Target, 3-dehydroquinate dehydratase from Haematobacter: MTRLATVAYHAGQSPDGAILSAVRGLPGVRGYVQARREDGGLALLDVADGTLVPLGGPAGSGCRLDPAALDHAAAGLQAHLTPPPSLLVLNRFGDSEAAGFGFRPLLETAVEAGIPVLLAVADTRLALWLAYAGEMGETLPCSGEAVSAWAARLVVRS

Starting design, a 64-residue minibinder: GGKFTKEELKKSFKEMKNEDKKAFMKNASQILKGMKMYAEANPEYFADISEDDIEEIFEEVYLE

Predicted complex (target, then binder):
């Protein structure tokens, strides 16, 4: 049994939109999806309150993603695991996470604590994710409906 | 683009094996199964890659 799911996606799909639409209105959800700021730069969008946390410079600046910002956001989210959220949304499993940074330490802590976890993984990184997660996780299609169905199973089990 | 290529798929498996050979070899069945399931859920994206192609490419990388 697994309380871990990943949304696998390819170019042109919006895993952030699929996740947001599915978790909207659920109580006790914490964490982030990826979003874009007014200046075109990347940010994390806090799923609980809509706050944006910058991840890099403006669009076209050459600083698309600052790994230190990702690490800082993950560290800040650590404080919200006590009391445990009903679901933790951890953005993405990307190059930082594959290397052991970003949201990966928090993912490991949450899974060990039995906190349900949801994140996205780009298809170009899916093999890395599958090797890392082994049998622990469920892979979902990139649709709000698939994510909602998975999330509904968490509520029934609680 | 709108389709995953055989070259991209092979590169993805190679990159994983190069990143952590032990994890790749240990989790081979789950990597292959997961990729097949992803392809099954995304038939338009995998229009140029059959299930047999996925198995063949994976085996080639596994044995290198």
């Amino acid at each position: 049994m697994t309380r871990l799911a990943t949304v696998a996606y390819h170019a042109g799909q919006s895993p952030d939109g699929a996740i947001l639409s599915a978790v909207r209105g659920l109580p006790g959800v914490r964490g982030y999806v990826q979003a874009r700021r007014e200046d075109g730069g990347l940010a994390l969008l806090d799923v609980a309150d809509g706050t944006l946390v910058p991840l890099g410079g403006p669009a076209g600046s050459g600083c698309r993603l600052d790994p230190a910002a990702l690490d800082h956001a993950a560290a800040g989210l650590q404080a919200h695991l006590t009391p445990p959220p009903s679901l933790l949304v951890l953005n993405r499993f990307g190059d930082s996470e594959a290397a052991g940074f970003g949201f990966r330490p928090l993912l490991e802590t949450a899974v060990e604590a039995g906190i349900p976890v949801l994140l996205a993984v780009a298809d170009t990184r899916l093999a890395l994710w599958l090797a890392y997660a082994g049998e622990m996780g469920e892979t979902l299609p990139c649709s709000g409906e698939a994510v909602s169905a998975w999330a509904a199973r968490l509520v029934v089990r609680s | 683009g709108g389709k995953f290529t055989k070259e991209e798929l092979k590169k993805s498996f190679k990159e994983m094996k190069n990143e952590d050979k032990k994890a790749f070899m240990k989790n081979a069945s789950q990597i292959l199964k997961g990729m097949k399931m992803y392809a099954e859920a995304n038939p338009e994206y995998f229009a140029d890659i059959s299930e047999d192609d996925i198995e063949e490419i994976f085996e080639e990388v596994y044995l290198e």

The site centered on the target's helix from Leu126 to Ala133, its flanking loops, and nearby Ala8 and His10. The binder lay against it with two helices and a loop. All structures and binding effects described here were computed, and none was measured.

## Trial 1: Tyr38Val

Tyr38Val, in the binder's second helix, was computed to be unfavorable. The tyrosine had packed against the target's Ala8, Asp123 and Leu126 and hydrogen-bonded to Asp123. Valine, which has neither that reach nor a hydroxyl, left the binder without a reliable pose. The starting sequence remained the working design.

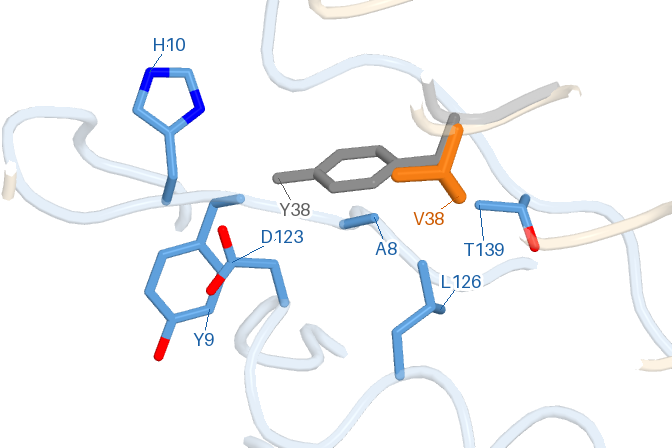
Tyr38Val overlaid on the earlier pose near target Ala8, Asp123 and Leu126, with the old side chain gray, the new one orange and target residues blue. In every panel, a dashed line is a polar contact in that particular model; only those that persist from model to model count as bonds in the text.

## Trial 2: Phe13Met

Predicted affinity decreased with Phe13Met, in the first helix. The phenylalanine had rested on the target's Ala127, and the variant could not be placed with confidence. Methionine is also hydrophobic, so the ring's rigid shape may have mattered.

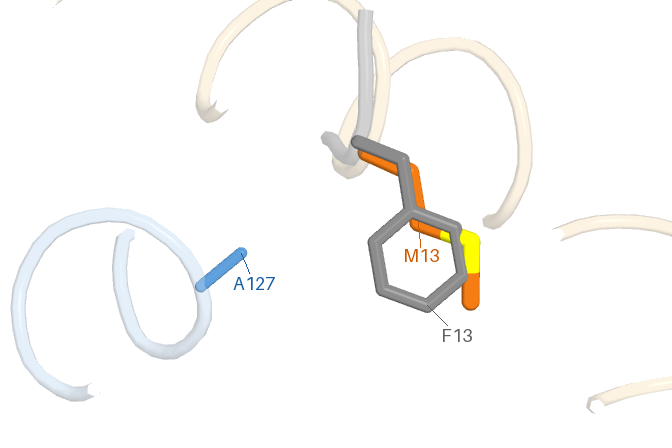
Phe13Met overlaid on the earlier pose beside target Ala127.

## Trial 3: Tyr38Glu

Tyr38Glu came out behind in the prediction, and its pose was uncertain. It removed the ring that had covered the target's Ala8 and Leu126, and probably brought a negative charge close to the target's acidic Asp123.

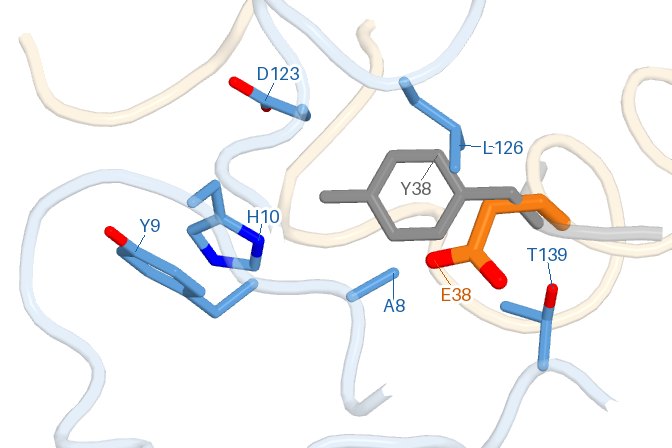
Tyr38Glu overlaid on the earlier pose near target Ala8, Asp123 and Leu126.

## Trial 4: Met35Phe

Met35Phe, in the second helix, was predicted to impair binding. Methionine had lain against the target's Leu126, whereas no dependable pose emerged with phenylalanine. A flexible chain may have fitted this spot better than a broad ring.

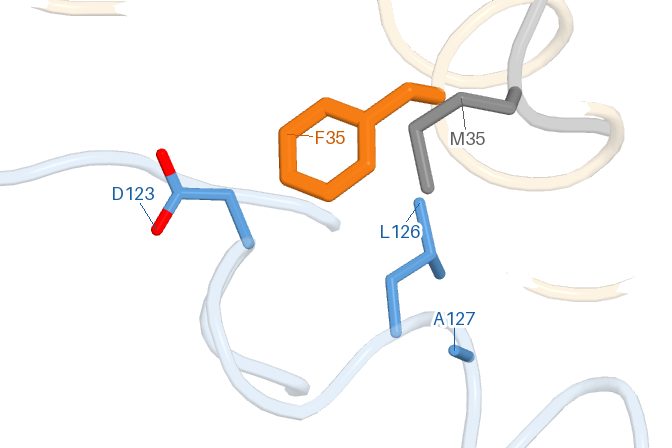
Met35Phe near target Asp123, Leu126 and Ala127.

## Trial 5: Phe13Leu and Glu15Tyr

Together, Phe13Leu and Glu15Tyr decreased predicted affinity. These first-helix replacements removed the ring on the target's Ala127 and an acidic side chain that had grazed the target's Arg125. The resulting pose was unreliable, and either replacement could have been responsible.

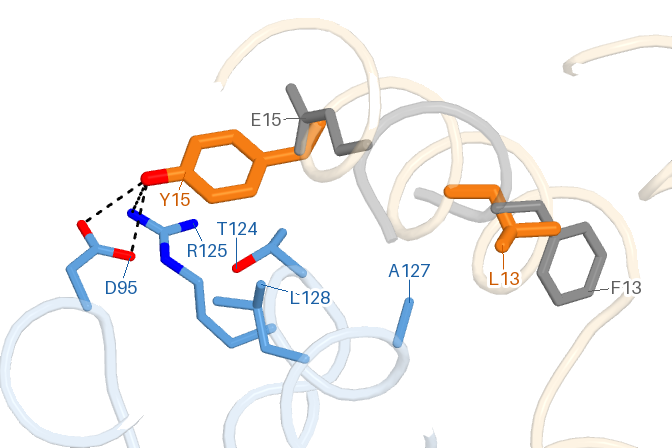
Phe13Leu and Glu15Tyr near target Thr124, Arg125, Ala127 and Leu128.

## Trial 6: Met37Lys

Met37Lys, in the second helix, was computed to be favorable and entered the working design. Methionine had made no consistent contact with the target, and lysine only brushed the target's Thr139. A charged residue may suit a position outside the main interface, but the contacts did not explain the gain.

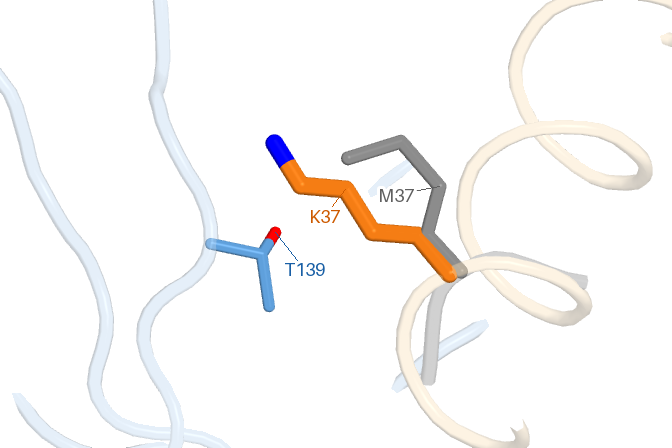
Met37Lys beside target Thr139.

## Trial 7: Met16Trp

With Met16Trp, predicted affinity decreased sharply. This first-helix methionine had packed against the target's Ala127, Leu128 and Ala131. Tryptophan gave no trustworthy pose, probably because its bulk could not fit between the closely apposed helices.

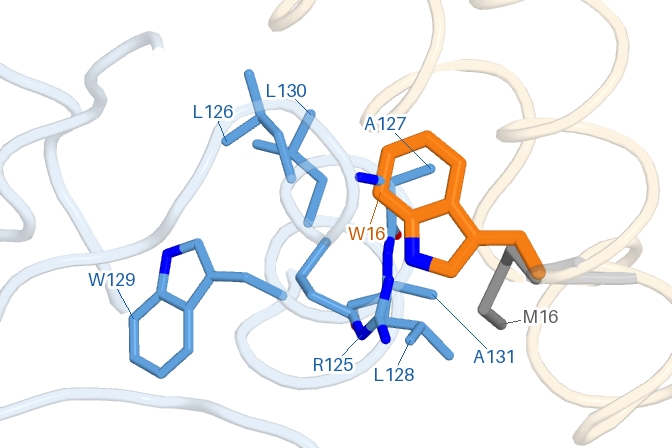
Met16Trp overlaid on the earlier pose near target Ala127, Leu128 and Ala131.

## Trial 8: Glu19Gln and Gln30Arg

The pair Glu19Gln and Gln30Arg came out far behind in the prediction. The binder's Glu19, in the first helix, had touched the target's Leu128, while its Gln30, in the second, had lain against the target's Gly134 and Glu135. Both replacements made the binder more positive, but with no reliable pose, the loss could not be traced to either.

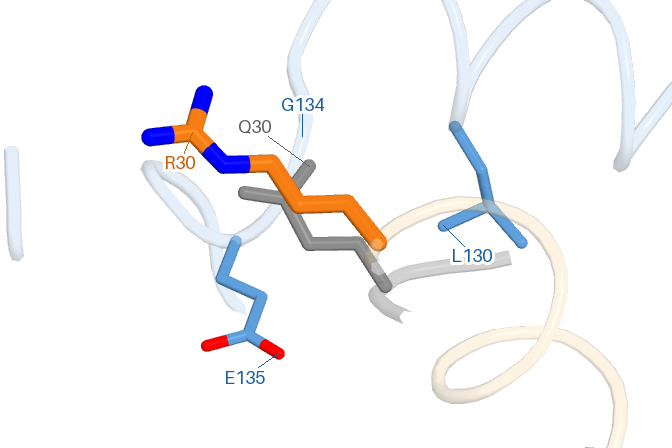
Gln30Arg near target Leu130, Gly134 and Glu135.

## Trial 9: Glu19Phe

Glu19Phe was predicted to improve binding and was carried forward. Glutamate had packed only against the target's Leu128; phenylalanine kept that contact and also reached the target's Ala98 and Ala99. This nonpolar patch likely suited a ring better than a carboxylate. Elsewhere, the binder's Ser12 gained a hydrogen bond to the backbone of target Thr124, and the binder's Ala41 lost contact with target Pro141.

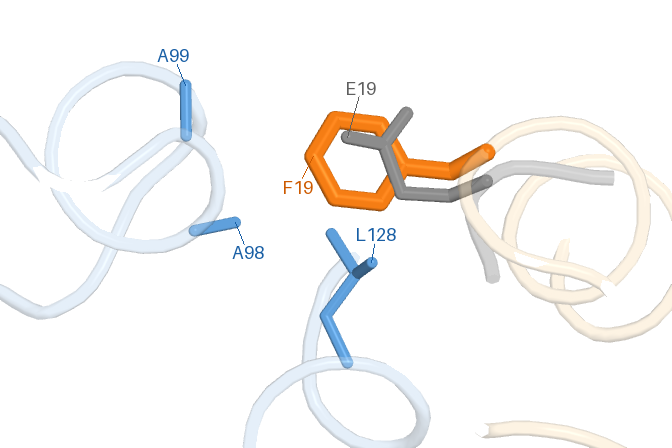
Glu19Phe with target Ala98, Ala99 and Leu128.

## Trial 10: Ser12Gln

Predicted affinity increased greatly with Ser12Gln, which joined the working design. In the first helix, serine had hydrogen-bonded to the backbone of target Thr124. Glutamine bonded instead to the backbone of target Asp123, Leu126 and Ala127, and packed against Thr124 and Ala127. The longer side chain may have better filled the space where the target's loop turns into the helix.

The binder's Gly2 also gained a backbone hydrogen bond to target His10, and its Phe4 packed against that histidine, while its Tyr45 let go of target Asp123.

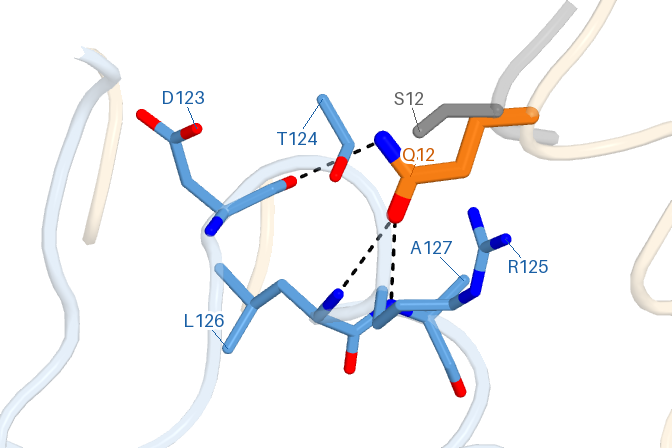
Ser12Gln with target Asp123, Thr124, Leu126 and Ala127.

## Trial 11: Phe13Asn

Phe13Asn was computed to be strongly unfavorable. The phenylalanine by then only grazed the target's Ala127, yet the small, polar asparagine left the pose uncertain. So light a contact hardly explained the loss, and the ring may also have supported the binder's own fold.

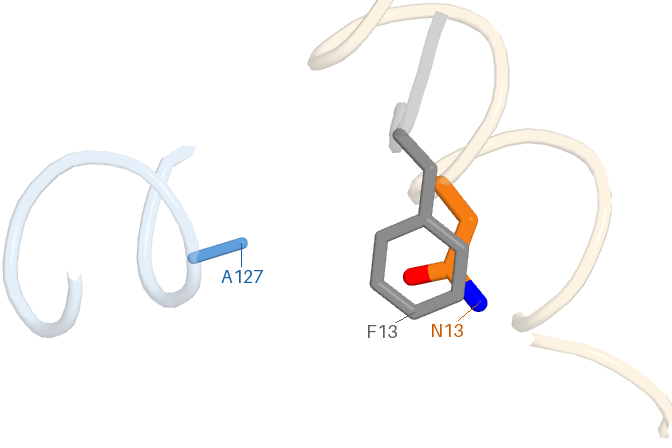
Phe13Asn beside target Ala127.

## Trial 12: Phe13Pro

Phe13Pro was predicted to impair binding severely, and the complex could not be modelled confidently. Besides removing the ring near the target's Ala127, it introduced a residue with no backbone amide hydrogen, which probably disturbed the binder's first helix.

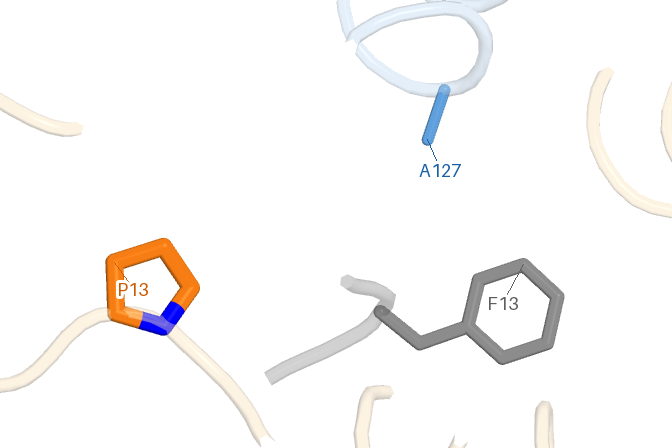
Phe13Pro overlaid on the earlier pose beside target Ala127.

## Trial 13: Met16Ala and Ala23Lys

Met16Ala with Ala23Lys came out ahead in the prediction, and both were kept. At binder position 16, alanine retained the contacts with target Ala127 and Leu128 but gave up Ala131. In the second helix, Lys23 lightly touched target Ala131 and Tyr132, where alanine had made no lasting contact.

The binder's Asn27 gained packing against target Gly134, while its Phe4 and Ile31 lost contact with target His10 and Ala127, respectively. The helices may have settled differently around the smaller residue, but neither replacement was tested alone.

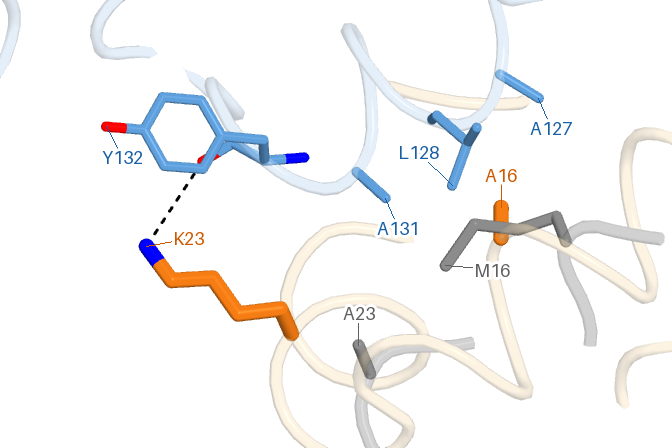
Met16Ala and Ala23Lys with target Ala127, Leu128, Ala131 and Tyr132.

## Trial 14: Tyr38Ser

Tyr38Ser brought a large decrease in predicted affinity. Serine just grazed the target's Leu126, giving up tyrosine's packing on target Ala8 and Asp123 and its hydrogen bond to Asp123. A hydroxyl apparently was not enough without the ring to extend it. The binder's Tyr45 regained contact with Asp123, but its Gly2 lost the bond to target His10, and its Phe4 left target Asp123 and Thr124.

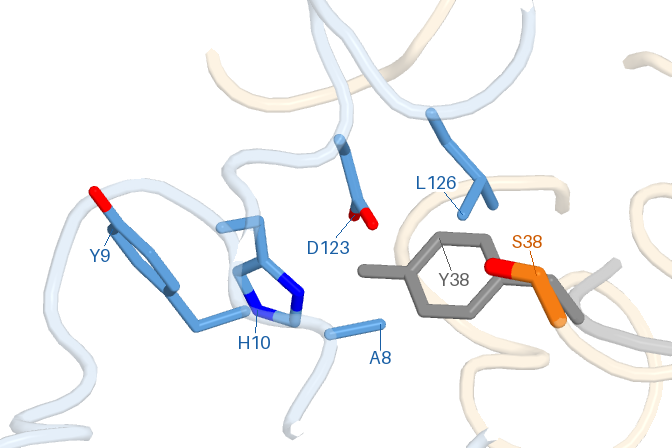
Tyr38Ser near target Ala8, Asp123 and Leu126.

## Trial 15: Gln12Leu

Gln12Leu left predicted affinity about the same, and the working design kept glutamine. Leucine lost the hydrogen bonds to the target's backbone and the packing on target Ala127, but still lay against target Thr124. The binder's Phe19 and Ile31 picked up contacts with target Tyr132 and Ala127, respectively. These may have compensated, or glutamine's advantage over serine may have come more from size than from hydrogen bonding.

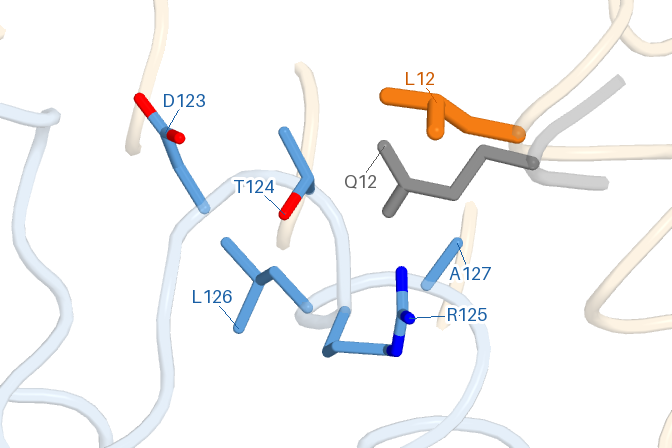
Gln12Leu near target Asp123, Thr124, Leu126 and Ala127.

## Trial 16: Ala16Ser

Ala16Ser came out far behind in the prediction. Serine still touched the target's Ala127 but lost alanine's contact with target Leu128, and its hydroxyl was probably costly to bury against this nonpolar face. The binder's Tyr38 gained a hydrogen bond to the backbone of target His10, and its Tyr45 one to target Asp123. However, its Gly2 and Phe4 lost their hold on target His10 and Thr124, respectively.

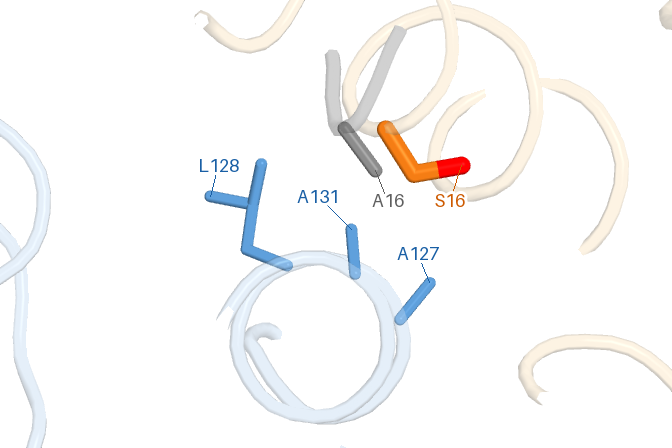
Ala16Ser near target Ala127, Leu128 and Ala131.

## The final design

The best design overall came from trial 13 and carried Ser12Gln, Met16Ala, Glu19Phe, Ala23Lys and Met37Lys. It came out far ahead of the start in the prediction, with a confidently modelled interface.

Final sequence: GGKFTKEELKKQFKEAKNFDKKKFMKNASQILKGMKKYAEANPEYFADISEDDIEEIFEEVYLE

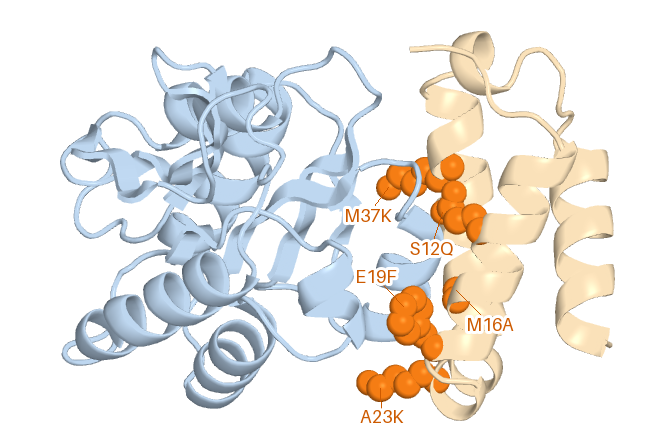
The final complex, with the target pale blue, the binder pale orange and side chains differing from the start as orange spheres.

## What the target wants from a binder

The predictions favored nonpolar coverage of the target's helix. On the binder, this meant Phe13 and Ala16 against target Ala127, Phe19 across target Ala98, Ala99 and Leu128, Ile31 on target Leu130 and Ala131, and Met35 on target Leu126. Binder position 38 was best served by tyrosine, which combined packing with a hydrogen bond to target Asp123. At binder position 12, glutamine reached the target's backbone, though leucine did about as well.

Polar contacts lined the edges: binder Gly2 bonded to target His10, binder Asn27 to the backbone of target Ala131, and binder Gln30 to target Glu135. None of these was tested alone. Lysine was favored at peripheral binder position 37, and at 23 in combination with Ala16.

The predictions argued against removing the binder's rings at 13 and 38, placing phenylalanine at 35, or putting a very bulky or polar side chain at 16.